A minibinder against peptide-methionine (S)-S-oxide reductase

The target is peptide-methionine (S)-S-oxide reductase from Bacillales: MDTVTFGMGCFWGPESRFGYHPGVIRTRVGYAGGKEGQPTSKNTLDYTEALHIQYDSNLLSLDQILTQFFEQHNTTRAPRSIKYRSVLFYQSEEQKEKMLQKVEHIKQFHGRCYTSVEPLDAFYQAEIRHQKYYLQRWKPVYETWQQLEGKEYLVDSTLAARLNGISKDCGSLQELMLEFSDSGYHTLWSVIEEVLKETKNPAREACDKVCKSK

The starting design is a 70-residue minibinder: MTPLELMQALLRGFDPNAPNAEERLKAKVEAFMAEYGAQMTEEERYDVEDAYRDYVHTSVDPDWYSPRWQ

Computed backbone of the complex, before any changes:
Amino acid sequence: MDTVTFGMGCFWGPESRFGYHPGVIRTRVGYAGGKEGQPTSKNTLDYTEALHIQYDSNLLSLDQILTQFFEQHNTTRAPRSIKYRSVLFYQSEEQKEKMLQKVEHIKQFHGRCYTSVEPLDAFYQAEIRHQKYYLQRWKPVYETWQQLEGKEYLVDSTLAARLNGISKDCGSLQELMLEFSDSGYHTLWSVIEEVLKETKNPAREACDKVCKSK
Amino acid sequence: MTPLELMQALLRGFDPNAPNAEERLKAKVEAFMAEYGAQMTEEERYDVEDAYRDYVHTSVDPDWYSPRWQ
Repeated sequence: MDTVTFGMGCFWGPESRFGYHPGVIRTRVGYAGGKEGQPTSKNTLDYTEALHIQYDSNLLSLDQILTQFFEQHNTTRAPRSIKYRSVLFYQSEEQKEKMLQKVEHIKQFHGRCYTSVEPLDAFYQAEIRHQKYYLQRWKPVYETWQQLEGKEYLVDSTLAARLNGISKDCGSLQELMLEFSDSGYHTLWSVIEEVLKETKNPAREACDKVCKSK
Repeated sequence: MTPLELMQALLRGFDPNAPNAEERLKAKVEAFMAEYGAQMTEEERYDVEDAYRDYVHTSVDPDWYSPRWQ
């Protein structure tokens, strides 16, 4: 079991895009990289919005995660703010070396990279309304998931991380059904299939564009 | 109309490609919050602020999430 933490702008989209990968165990969003106080969504201080991923390194490598990180946002453009900056937070010398190698490759290929590589100090988990943000707005699916697993598992649920990805058209429902083939979820699959047939979701189109470009 | 529906209408009528779009949108949202802020519950305020934030990241600054240059 390994963990990685990074910022690449608003943390809602990245939680979806990374959460659908087989091998991701859980995702949570929060604030990292600041030095003062305790950040909240109303006052993030000098903190950066960050995604924290727990993953099975036998199924998903750090290299795969870092490749997606650099593919899915423009690291050659200066960030809007400290809150939304591009940053990789290392927890070991091995992570630091791999992260720095990726940054150096971007600099060599594109001439610049605005991604910072920093030690992870504190990670302040964001308020519950930010966790699996797009899943929570996918009401029929979210309500069905709550009945099956319980709302208290929103942060810790592997299935919630996957559903948050599917809500943004990241990943395949068929692959998800195979991953969770052990019973109990057929009602959930039926609800998802029905919702996907009924309505084109503008947020799903944005995520689909990014996910397909991988 | 709910405050969220009013904000969604503001966003639908906004031109994200106009010059200084982000600054102009910020000004419109600030005016919206000045006009409707006292009437909104905390939950309604979050809904409105979230809609604005999502719009900025998906419609006003889409290049951030696309590394390929046009």

The site combines the target's Cys10 and aromatic Trp12, Tyr84, Tyr133 and Tyr134 with many basic residues and the acidic Glu49. The binder covers it mainly with helix 3, through Tyr46, Asp50, Arg53, Asp54, His57, Asp61 and Trp64, joined by Glu22 from helix 2 and Tyr65 from the tail. All structures and effects here are computed rather than measured, with each outcome reflecting how a prediction model rates the interface. Each variant is compared with its parent, the best design so far.

1. With A18V and Y46F, the variant is expected to be a weaker binder. In the parent, loop residue Ala18 has no lasting target contact, while Tyr46 rests against the target's Lys42 and Arg129. The variant cannot be placed reliably. Losing a hydroxyl beside two charged groups may be the cost, though the edits are not separated.

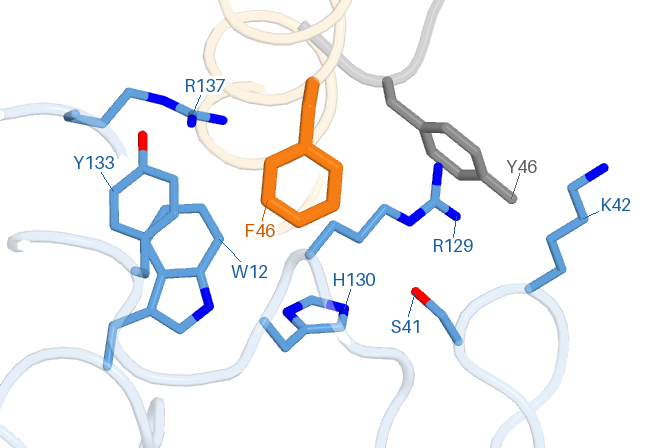
Y46F near target Lys42 and Arg129, with the old side chain gray, the new one orange and target residues blue. In every panel, a dashed line is a polar contact in that particular model; the text goes by what most predictions agree on, which may be fewer bonds.

2. E35K with Y46Q is predicted to improve binding. Position 35, in helix 2, stays clear of the target. Gln46 gives up the tyrosine's contact with target Lys42 but still lies against Arg129 and adds a hydrogen bond to it. An amide oxygen is a good partner for arginine, which may explain the gain. Both edits are carried forward.

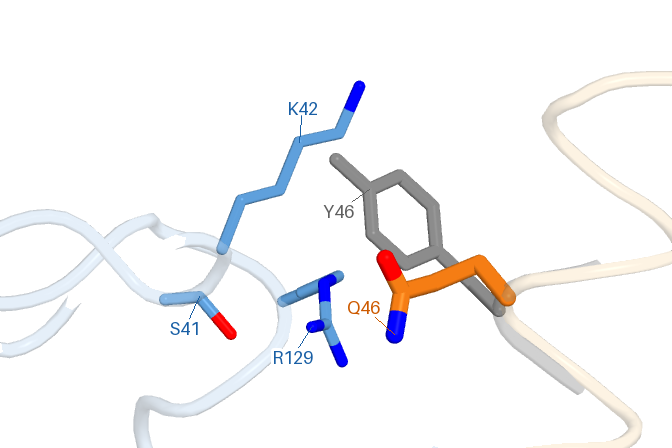
Y46Q with target Ser41, Lys42 and Arg129.

3. E22D and D63Q leave predicted binding about the same. The shorter Asp22 keeps the salt bridge to target Arg80, while Gln63, in helix 3, loses one to target Arg77, and the binder shifts. That second bridge appears dispensable, perhaps because binder Asp61 can pair with the same arginine. The parent stays.

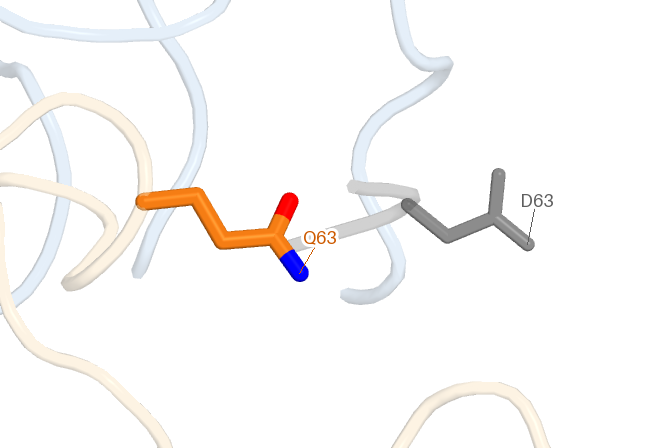
D63Q, with the parent overlaid on the new pose and no target residue near enough to draw.

4. The Q8M and D50A variant is expected to be a much weaker binder. Gln8, in helix 1, makes no regular target contact, but Asp50 sits against the target's Trp12 and Tyr133 and pairs with Arg129 and Arg137. No dependable pose emerges. Removing a carboxylate from between two arginines is the likelier cause.

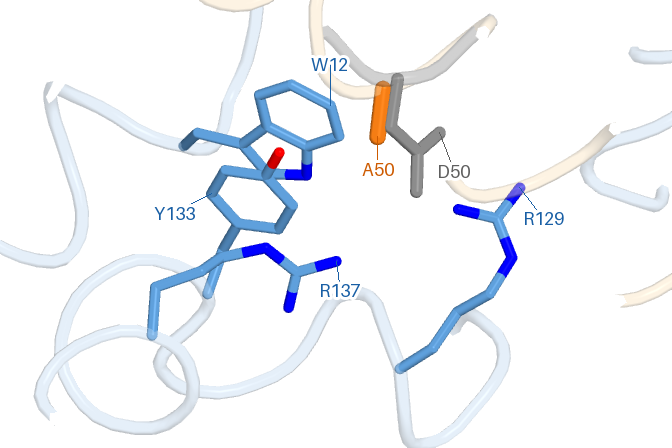
D50A, overlaid on the parent's pose, with target Trp12, Arg129, Tyr133 and Arg137.

5. Together, D50I and R53M are predicted to impair binding. The parent's Arg53 lies against target Trp12 and forms a salt bridge with target Glu49, despite the like charge of nearby Lys83. In a shifted pose, Ile50 meets the target's Cys10 and Trp12, and Met53 its Tyr84. Binder Asp47 and Glu49 find new salt bridges to target Arg129 and Lys83, respectively, but these apparently cannot replace the lost ones.

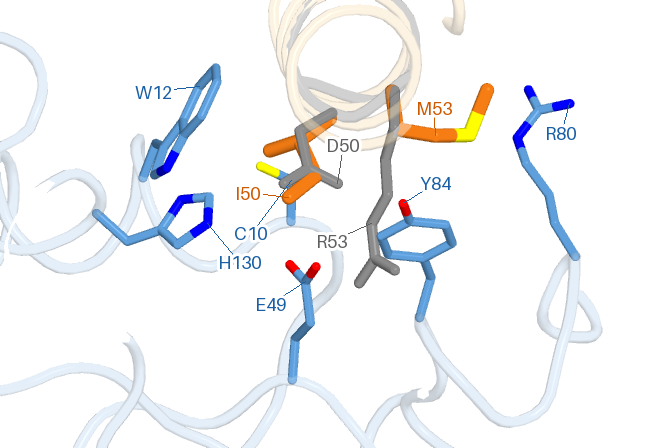
D50I and R53M, with the parent overlaid on the new pose, near target Cys10, Trp12, Glu49 and Tyr84.

6. Q46E with R53G is predicted to impair binding severely. Gln46, the hydrogen-bond partner of target Arg129, becomes an acid, and glycine removes the side chain that reaches target Trp12 and Glu49. The variant's placement is uncertain. Glycine also tends to destabilize helices, which could compound the loss.

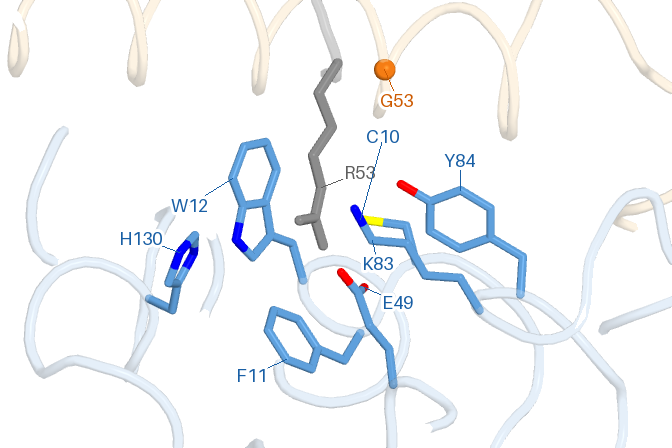
R53G among target Trp12, Glu49, Lys83 and Tyr84.

7. The variant carrying A9E and P62R is expected to be a stronger binder. Neither position, in helices 1 and 3 respectively, holds a target contact before or after. Elsewhere, binder Asp61 gains packing against target Arg80, and binder Trp64 against target Ser86. Replacing proline may let the end of helix 3 settle, although A9E could also contribute. This variant becomes the parent.

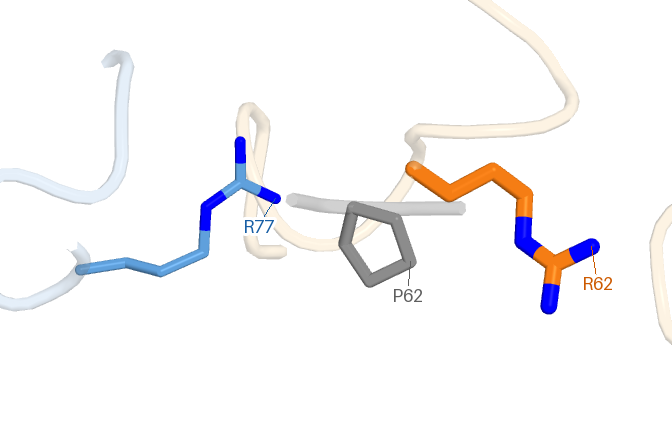
P62R beside target Arg77.

8. E43D and S59T, both in helix 3, are predicted to improve binding. Neither the old nor the new residues engage the target consistently. In the binder's tail, Pro67 comes to rest on target Glu71, while Trp69 leaves target Asn74. These contacts do not clearly explain the gain. Both edits are kept.

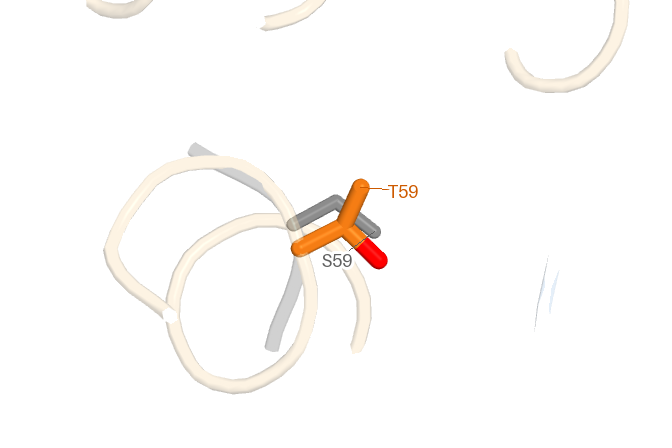
S59T, with no target residue within drawing range.

9. Combining R53M and P67L is expected to give a much weaker binder. Met53 trades the arginine's contacts with target Trp12 and Glu49 for Tyr84, and Leu67 meets target Phe70 and Ile106 instead of Glu71. The binder shifts, and although new contacts form, its Asp50 loses the bridge to target Arg129. Arg53 may therefore help to hold the helix in register.

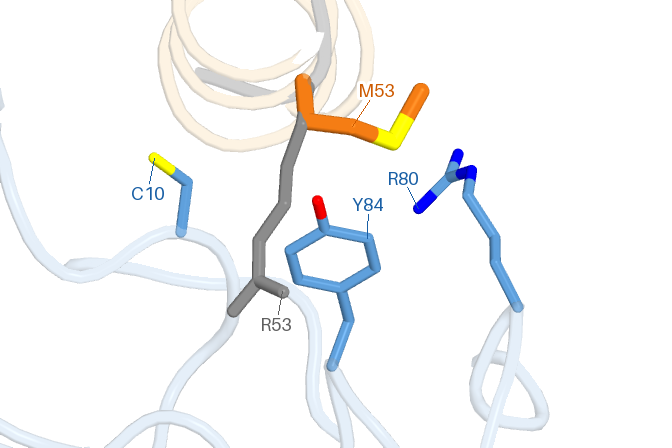
R53M, with the parent overlaid on the new pose, near target Cys10, Arg80 and Tyr84.

10. Q46F with E49Y is predicted to impair binding greatly. In this parent, Gln46 hydrogen-bonds to target Lys42 and lies against Arg129, while the binder's Glu49, also in helix 3, only grazes that lysine. No reliable complex results. Phenylalanine at 46 again accompanies a loss, suggesting that this basic patch prefers a polar partner, though the edit is never tested alone.

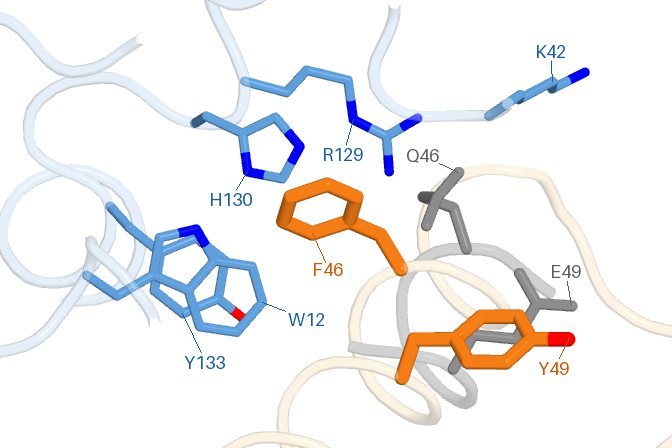
Q46F and E49Y near target Trp12, Lys42 and Arg129.

11. With D50M and T58N, the design is expected to be a far weaker binder. It adopts a different pose, in which Met50 lies among target Cys10, Phe11, Trp12 and His130, without the aspartate's bridge to Arg129. Thr58, in helix 3, only brushes target Tyr134, whereas Asn58 hydrogen-bonds to target Arg17. Hydrophobic contact seems a poor substitute for the charge at 50.

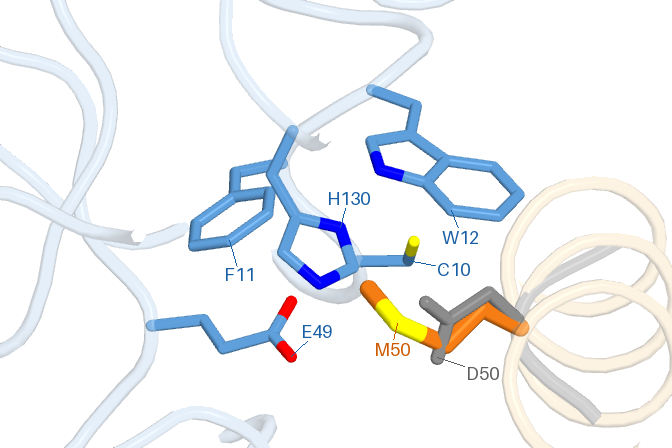
D50M, with the parent overlaid on the new pose, among target Cys10, Phe11, Trp12 and His130.

12. D50S and D54N are predicted to impair binding sharply. The parent's Asp50 pairs with target Arg129, and its Asp54 nestles against target Trp12 and Tyr134, hydrogen-bonding to the latter. The variant has no well-defined pose. Both replacements are small and polar but neutral, so polarity alone is probably insufficient at one or both positions.

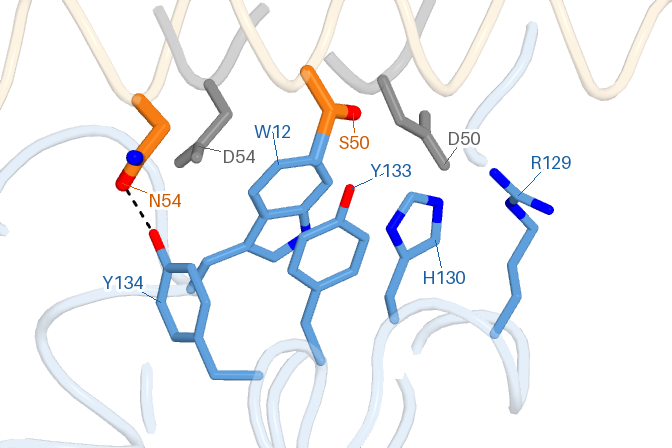
D50S and D54N with target Trp12, Arg129, Tyr133 and Tyr134.

13. The R53L and W69D variant is expected to be a much weaker binder. Trp69, in the tail, has no persistent target contact in the parent, so suspicion falls on position 53. Leucine might still cover target Trp12 but cannot pair with target Glu49. The modelled complex is too uncertain to confirm this.

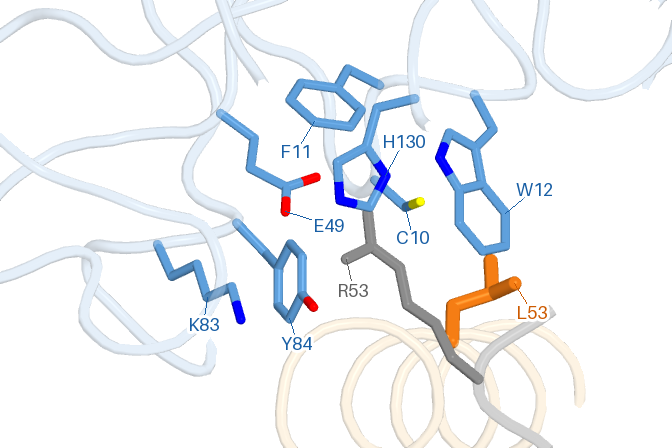
R53L near target Trp12, Glu49 and Tyr84.

14. R53E with D54E is predicted to impair binding severely. Glu53 hydrogen-bonds to target Tyr84 but loses the arginine's contacts with Trp12 and Glu49. Glu54 keeps the hydrogen bond to target Tyr134, without the aspartate's aromatic packing. Charge reversal removes the like-charge pairing with target Lys83, but putting an acid near target Glu49 plausibly costs more.

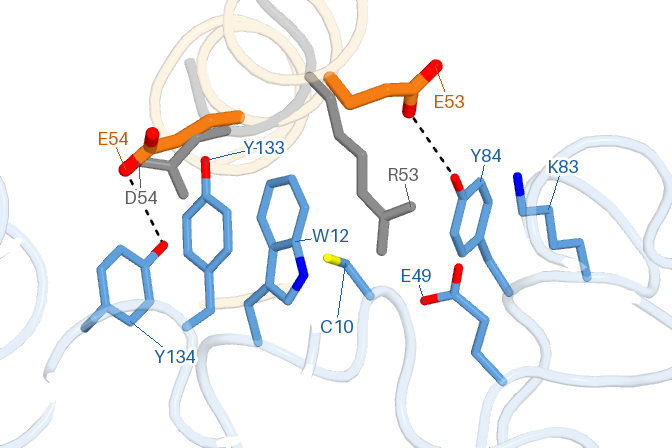
R53E and D54E with target Trp12, Glu49, Lys83, Tyr84 and Tyr134.

15. Pairing R53A with D54E is expected to yield a far weaker binder. Here Glu54 preserves both the packing against target Trp12 and Tyr134 and the hydrogen bond, while Ala53 no longer reaches the target. This points to the missing arginine, although a cost from the longer acid cannot be excluded.

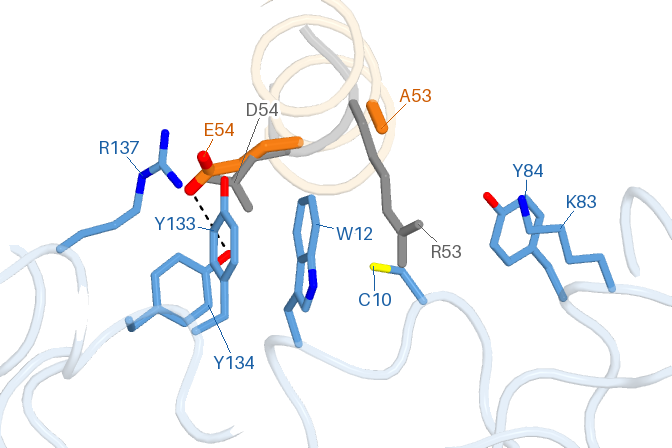
R53A and D54E near target Trp12, Lys83 and Tyr134.

16. D50N and R53V are predicted to impair binding greatly. The salt bridges of both positions disappear and the binder slides. Asn50 touches target Cys10 and Trp12 and hydrogen-bonds to target Glu49 and Tyr84, while Val53 meets Cys10 and Tyr84. Binder Asp54 loses its aromatic packing. The original opposite charges seem to position helix 3 in a way these neutral contacts do not.

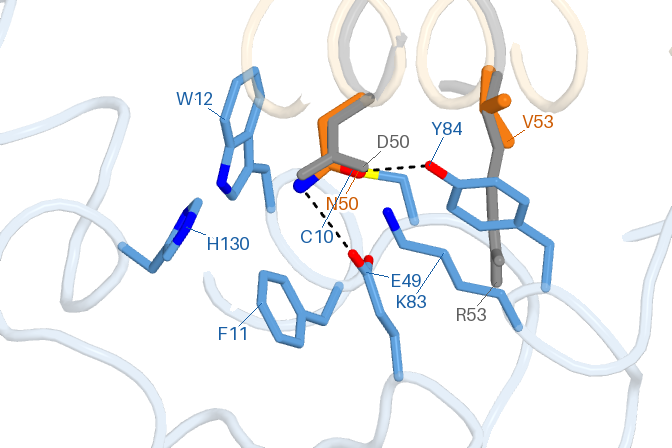
D50N and R53V, with the parent overlaid on the new pose, near target Cys10, Trp12, Glu49 and Tyr84.

17. With L4V and E22A, the variant is expected to be a weaker binder. Val4, in helix 1, loses the leucine's glancing contact with target Arg137, and Ala22 loses the salt bridge to target Arg80. The bridge probably matters more, consistent with the tolerance of aspartate at 22.

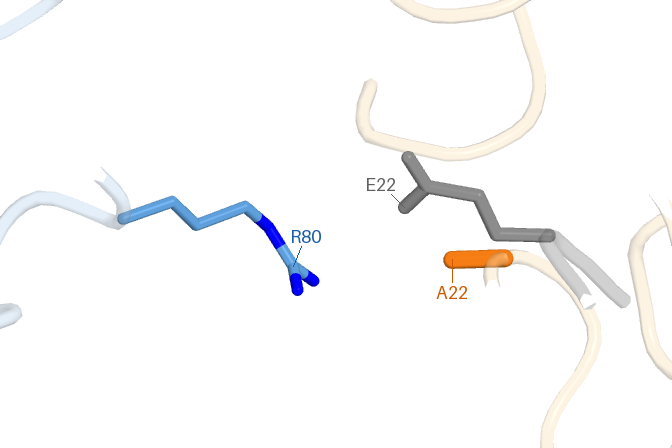
E22A beside target Arg80.

18. D63L with Y65F is predicted to impair binding substantially. Position 63 only skims the target in either form. Tyr65 lies against target Met8 and hydrogen-bonds to the backbone of Cys10, whereas Phe65 moves to target Arg80. Binder Trp64 also loses its contacts with target Met8 and His73. The tyrosine hydroxyl may thus anchor both aromatic residues.

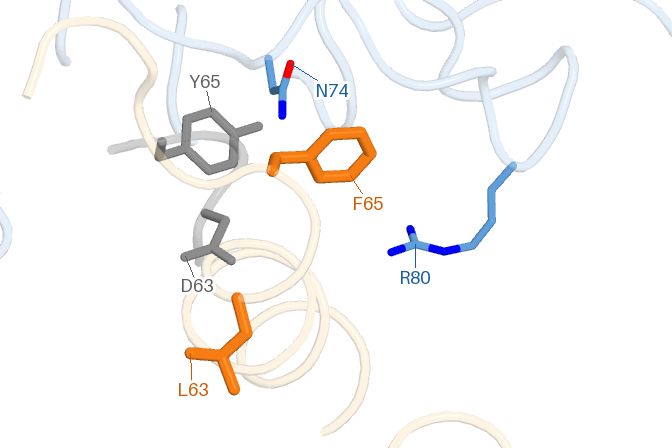
D63L and Y65F, with the parent overlaid on the new pose, near target Asn74 and Arg80.

The best design is variant 8, which carries A9E, E35K, E43D, Y46Q, S59T and P62R. Its interface is modelled with confidence, and it is expected to be a much stronger binder than the starting design.

Its sequence is: MTPLELMQELLRGFDPNAPNAEERLKAKVEAFMAKYGAQMTEDERQDVEDAYRDYVHTTVDRDWYSPRWQ

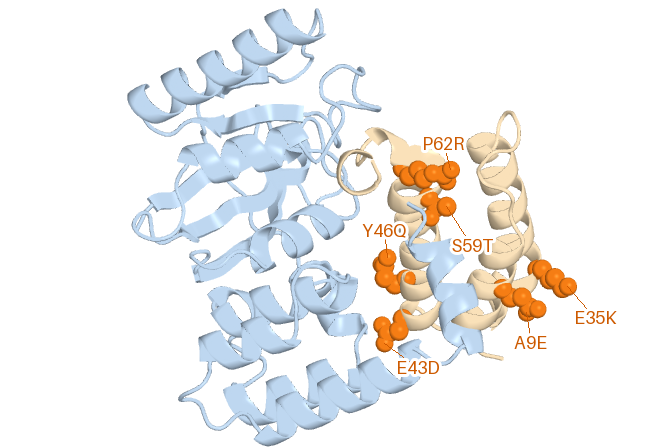
The final complex, with the target pale blue, the binder pale orange and side chains that differ from the start as orange spheres.

Against this target, the predictions favor a helix with precisely placed charges around target Trp12. Binder Asp50 pairs with target Arg129, Arg53 with target Glu49, and Asp54 hydrogen-bonds to target Tyr134. Glutamine suits position 46, between target Lys42 and Arg129, and an acid of either length suits position 22, opposite target Arg80. Tyrosine at 65 supplies a hydroxyl for the target's backbone.

Other binder contacts are present but untested by edits: Asp47 with target Arg137, His57 with Cys10 and Tyr84, Asp61 with Arg77 and Arg80, and Trp64 among Met8, His73, Arg77, Pro79 and Ser86.

The predictions disfavor neutral replacements for Asp50, hydrophobic, small or acidic replacements for Arg53, and phenylalanine at 46 or 65, although all of these are judged from paired edits. They favor keeping the charged core intact and seeking gains at its polar edge and at positions outside direct contact.